# Reading a nanobody interface, change by change

The target, a bacterial DUF4258 domain-containing protein: MTNAQPIAHYRISEHARNEMSRRQISESEITSVLAAPEQVEIVREGRAVYQSRFQIGDPPKLYLVRVFVDVDVIPPVVVTVYRTSKVAKYWGKE

The starting binder, a nanobody: QLQLVESGGGLVQPGGSLRLSCEASGFTSGIEGMGWYRQAPGKQRELVAFITIEGGTNYADSVKGRFTISRDNAKNTVYLQMNSLRPEDTAIYYCATIVLLDRDVFSTYLYWGKGTPVTVSS

Co-folded model of the target and the binder:
Amino acid sequence: MTNAQPIAHYRISEHARNEMSRRQISESEITSVLAAPEQVEIVREGRAVYQSRFQIGDPPKLYLVRVFVDVDVIPPVVVTVYRTSKVAKYWGKE
Amino acid sequence: QLQLVESGGGLVQPGGSLRLSCEASGFTSGIEGMGWYRQAPGKQRELVAFITIEGGTNYADSVKGRFTISRDNAKNTVYLQMNSLRPEDTAIYYCATIVLLDRDVFSTYLYWGKGTPVTVSS
């Protein structure tokens, strides 16, 4: 189990807001990933990716929401987001 | 004021089923998702299942195929159908809800219920 530090207070950059609109990623998905991440990985110094899998639709389809956050500022800032069906490509085993 | 009311826990034999319910009341707006976590003695609290306001679901690998989370949008109520229960599912199950308080500078709280014990034992 990955020990993840949840983020309860954050801002969303203008670029990330544009990406959310373009990719149809909701605020509730971002909030859920940051408050209850399945995995957190450091992608570079001061930047982490928070990610969780979701099934949605009828029939349900599996996707991964990836939220990139600058964690070296207060409050943390979501810098970009995307959603992918290629879960295995990004799913860490630890 | 703000309340999470859990029900449905109890003692069950291996292979049995339980249905947990959690009703969120006093929340006038801002619920973004609800779900269930569990904590067994000597272990850390872990995610079991979570559902967003849009209906996206997330399950722990250990419960996939056996547990189903669902939500009644009209009632702010979440359910966890637990089938094929095993002794390792024994834990205190906590209802959790994510509330967004401020959309300009995102400020969220994770609210917890008091927990409902589930014991799976022969």

The site spans a helical face of the target (E27, S28, T31, S32, A35) and two strands, around Y10 and F54. The binder's CDR3 loop pairs with the first strand, CDR2 pairs with the second, and both join CDR1 in touching the helix. Numbering is sequential along each chain.

All structures and effects on binding here are computed predictions, not laboratory measurements. Each round changes the template, meaning the best binder so far, and is judged against it.

## Round 1

What do E54->D in CDR2 and I98->F in CDR3 do together?

Result: Predicted binding is reduced, so the template stays. Binder E54 hydrogen-bonds to target S26 and S28, and I98 rests against target S32 and A35. Aspartate may fall short or phenylalanine may crowd the helix, but the variant cannot be placed reliably.

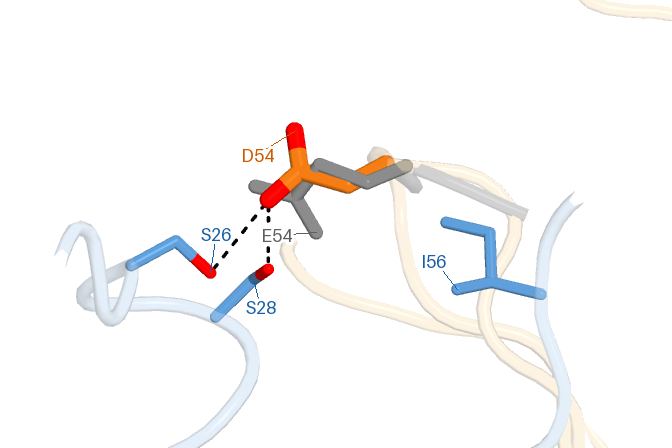
E54->D near target S26 and S28, with the old side chain gray, the new one orange and target residues blue. The close-ups each come from a single predicted structure, whose polar contacts are dashed; only those that persist from model to model count as bonds in the text.

## Round 2

How does E32->L in CDR1 fare with R103->E in CDR3?

Result: The pair is expected to hurt and is dropped. Binder E32 lies against target S28 and T31, while R103 forms a salt bridge with target E27. Reversing that charge could bring repulsion, though the new arrangement is uncertain and either change may be responsible.

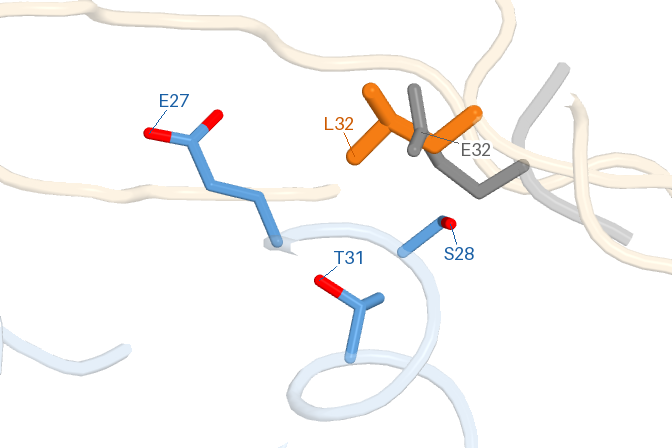
E32->L beside target E27, S28 and T31.

## Round 3

What happens with N58->R in CDR2?

Result: Predicted binding is essentially unchanged, and the template stands. Asparagine hydrogen-bonds to target E38 and the R53 backbone. Arginine instead bonds to target S32 and the A36 backbone and leans on S52 and F54, apparently an even trade.

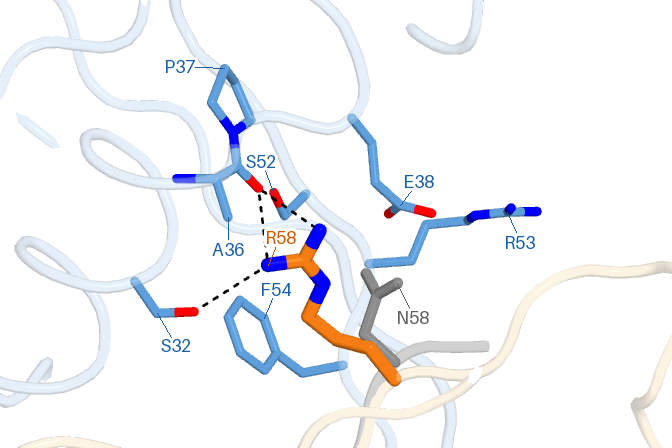
N58->R among target S32, A36, E38 and F54.

## Round 4

What follows from G55->R in CDR2 plus T108->A in CDR3?

Result: The combination is predicted to be harmful, and neither change is kept. Binder G55 only grazes target Q55 and I56, whereas T108 bonds to the target's A8 backbone and touches T31. Alanine may sacrifice packing, but there is no dependable structure to check.

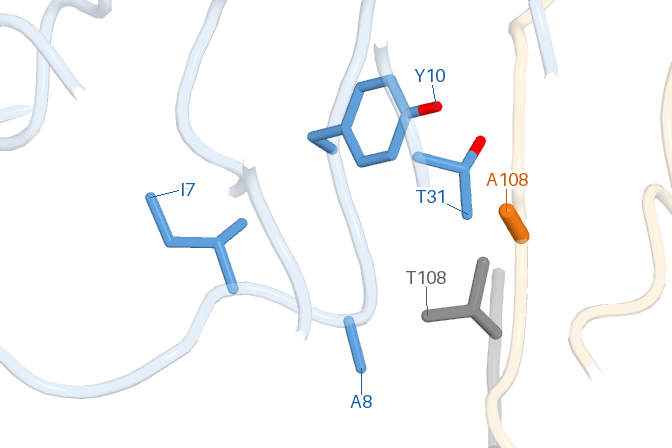
T108->A near target A8 and T31.

## Round 5

How do I98->L and F106->Y, both in CDR3, affect the design?

Result: Predicted binding is improved, and both enter the template. Leucine retains target S32 and A35 and adds T31. Tyrosine keeps the ring's packing and the backbone pairing with target Y10, while gaining hydrogen bonds to target R17 and E27. Its hydroxyl seems suited to this charged rim, though either change could supply the gain.

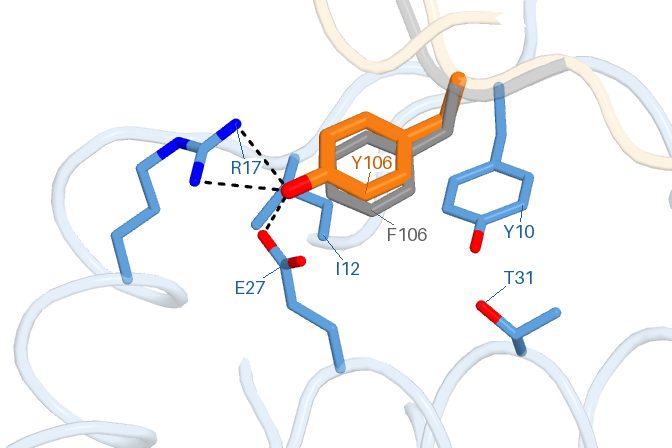
F106->Y among target Y10, I12, R17 and E27.

## Round 6

What does G56->A do in CDR2?

Result: It is expected to help greatly and is carried forward. Glycine merely skims the target strand, while alanine's methyl group settles against target F54 and I56. Covering these hydrophobic side chains probably contributes, and alanine may also stiffen the loop. Nearby, binder T52 switches from target F54 to S28.

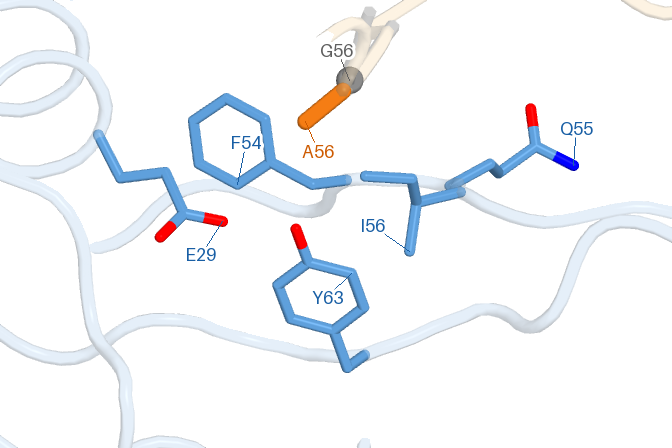
G56->A beside target F54, Q55 and I56.

## Round 7

What about N58->P with S107->T in CDR3?

Result: Predicted binding is sharply reduced, so both are dropped. Binder N58 hydrogen-bonds to target E38 and R53, and S107 to target H9. Proline cannot donate hydrogen bonds and might distort the adjacent strand pairing, but an unreliable model leaves the cause open.

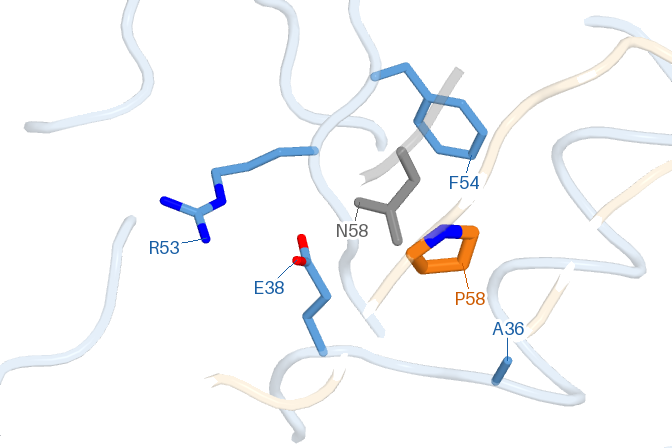
N58->P near target E38, R53 and F54.

## Round 8

How does N58->D fare alongside L100->Y in CDR3?

Result: This pair is predicted to be very harmful, and the template stays. Aspartate would put a negative charge by asparagine's partner, target E38, while tyrosine adds bulk where binder L100 meets target E27. Both explanations are tentative, since the variant finds no convincing placement.

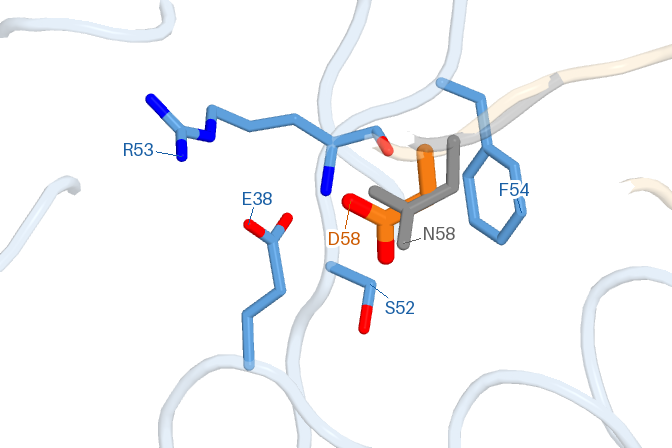
N58->D near target E38, R53 and F54.

## Round 9

What is the effect of E32->Q?

Result: The change is predicted to be helpful and joins the template. Since round 6, binder E32 has sat near target E27, another negative charge. Glutamine still touches target S28 and T31 and bonds to the S28 backbone. Relief from repulsion likely outweighs its lost hydrogen bond to T31.

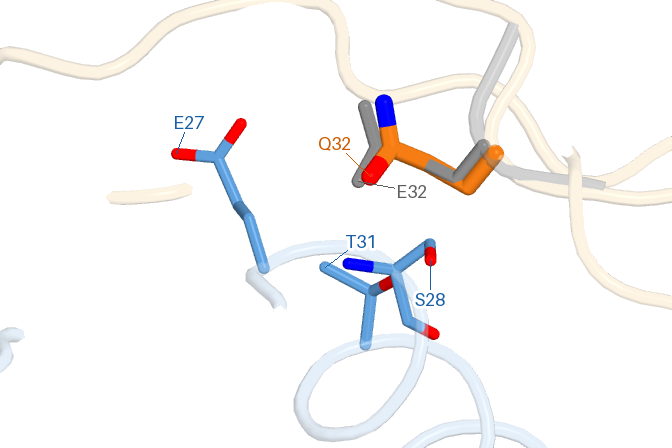
E32->Q beside target E27, S28 and T31.

## Round 10

What comes of D104->G in CDR3?

Result: It is predicted to be harmless but is not adopted. Neither residue holds a lasting contact with the target, which may explain why. Binder T108 loses a hydrogen bond to the target's A8 backbone at no evident cost.

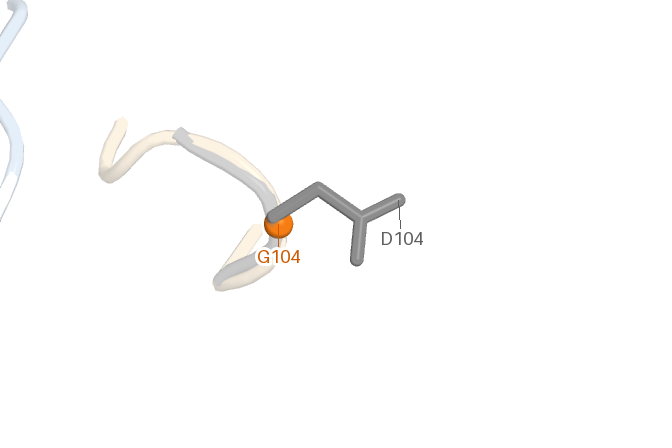
D104->G, with no target residue close enough to draw.

## Round 11

How does G55->R behave alone?

Result: Predicted binding is about the same, so glycine stays. Arginine, like glycine, only brushes target Q55 and I56. This points toward T108->A as the trouble in round 4, although the template has since changed.

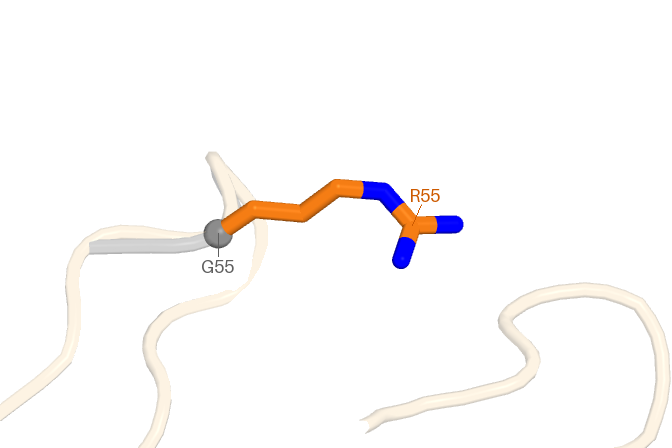
G55->R, with no target residue near enough to show.

## Round 12

What does L98->F do on the helical face?

Result: It is expected to hurt, and leucine remains. Leucine covers target T31, S32 and A35, whereas the ring exchanges T31 for A36. Binder Q32, N58 and L100 also lose contacts, suggesting that the extra bulk disturbs the wider fit.

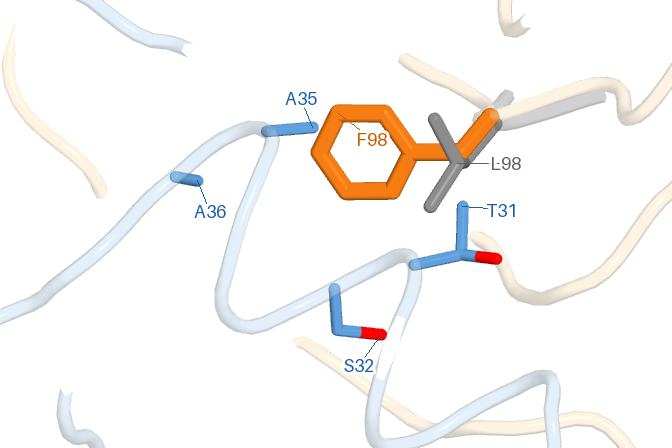
L98->F against target T31, S32, A35 and A36.

## Round 13

How does the interface respond to N58->F?

Result: Predicted binding is greatly reduced, and the change is dropped. Phenylalanine packs broadly, including against target S32, E38 and F54, but lacks asparagine's hydrogen bonds. The binder shifts, and its Q32 leaves target S28 and T31. Making room for a rigid ring seems to unseat CDR1.

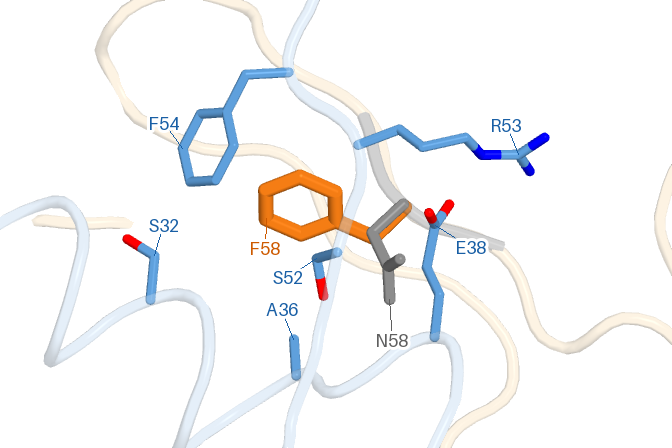
N58->F near target S32, E38 and F54, with the old binder laid onto the new pose.

## Round 14

And what about N58->V?

Result: This change is predicted to be harmless, without displacing the template. Valine gives up asparagine's hydrogen bonds but nestles against target E38 and F54. Those bonds therefore look replaceable, and shape becomes the likelier problem in round 13.

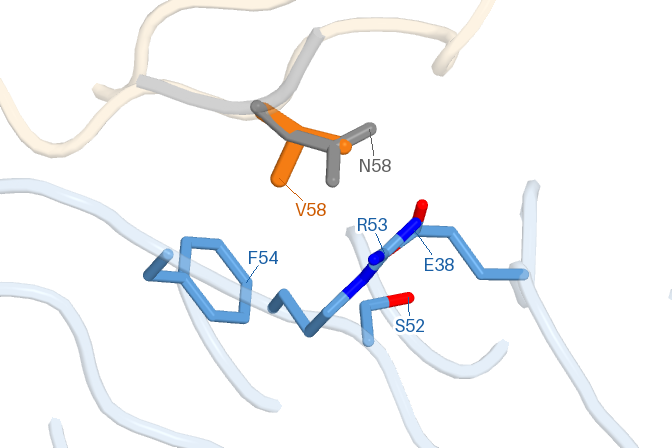
N58->V beside target E38 and F54.

## Round 15

What happens when E54->Y accompanies Y106->I?

Result: Together they are expected to hurt badly, and neither is kept. Binder E54 hydrogen-bonds to target S26 and S28, and Y106 to target R17 and E27. Removing the carboxylate and the aromatic hydroxyl may disrupt both patches, but no trustworthy complex emerges to tell their roles apart.

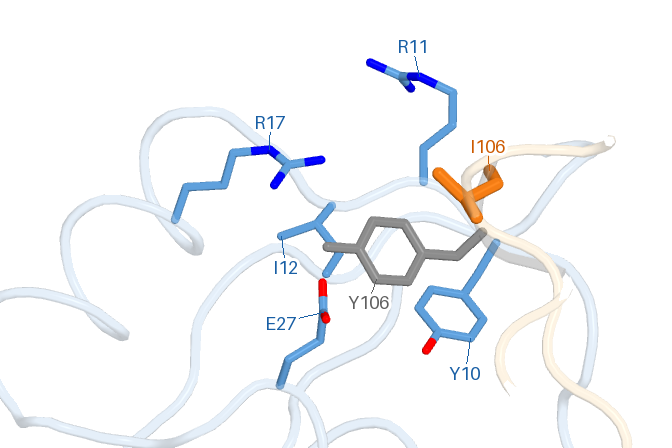
Y106->I near target Y10, R17 and E27, with the variant laid onto the template's pose.

## Round 16

What does T108->W do?

Result: Predicted binding is roughly unchanged, so threonine stays. Tryptophan preserves the backbone pairing with target A8 and the contact with T31, and spreads onto P6, I7 and A35. Meanwhile binder R103 loses its salt bridge to target E27, perhaps cancelling the gain.

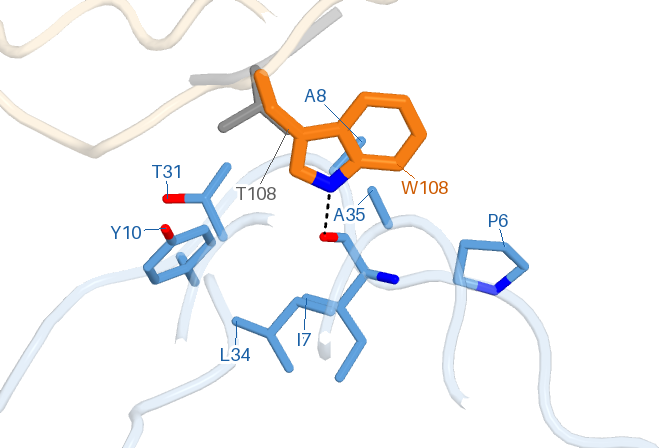
T108->W among target P6, I7, A8, T31 and A35.

## What the predictions favor

The best design is the round 9 template, with predicted binding greatly improved over the start. It carries E32->Q, G56->A, I98->L and F106->Y: QLQLVESGGGLVQPGGSLRLSCEASGFTSGIQGMGWYRQAPGKQRELVAFITIEGATNYADSVKGRFTISRDNAKNTVYLQMNSLRPEDTAIYYCATLVLLDRDVYSTYLYWGKGTPVTVSS

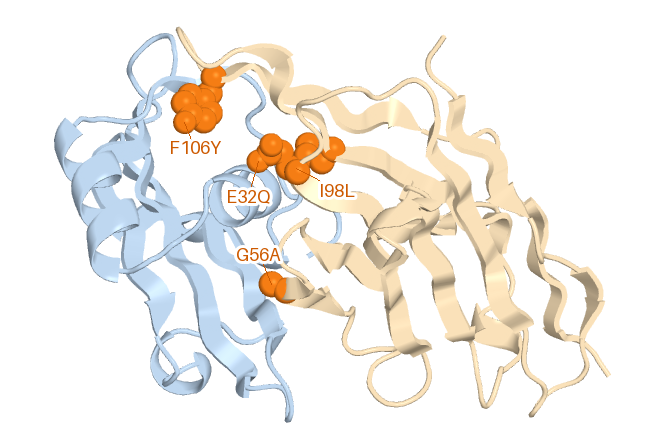
The final complex, with the target pale blue, the binder pale orange and side chains that differ from the start as orange spheres.

The modelled interface rests on backbone pairing: binder T57 with target Q55, Y106 with target Y10, and T108 with target A8. Around these, the predictions most clearly favor a small hydrophobic alanine at binder position 56, facing target F54 and I56, and a neutral amide at 32, near target E27. Leucine at 98 and tyrosine at 106 are favored as a pair.

Binder E54 and R103 supply hydrogen bonds and a salt bridge that seem worth keeping, though neither is changed alone. Binder positions 55 and 104 tolerate the substitutions tried, 58 accepts asparagine, arginine or valine, and 108 accepts threonine or tryptophan.

The predictions argue against phenylalanine at 58 or 98 and, less certainly because the changes come in pairs, against proline or aspartate at 58 and alanine at 108. This target appears to prefer modest side chains that complete the local fit and leave neighboring contacts in place.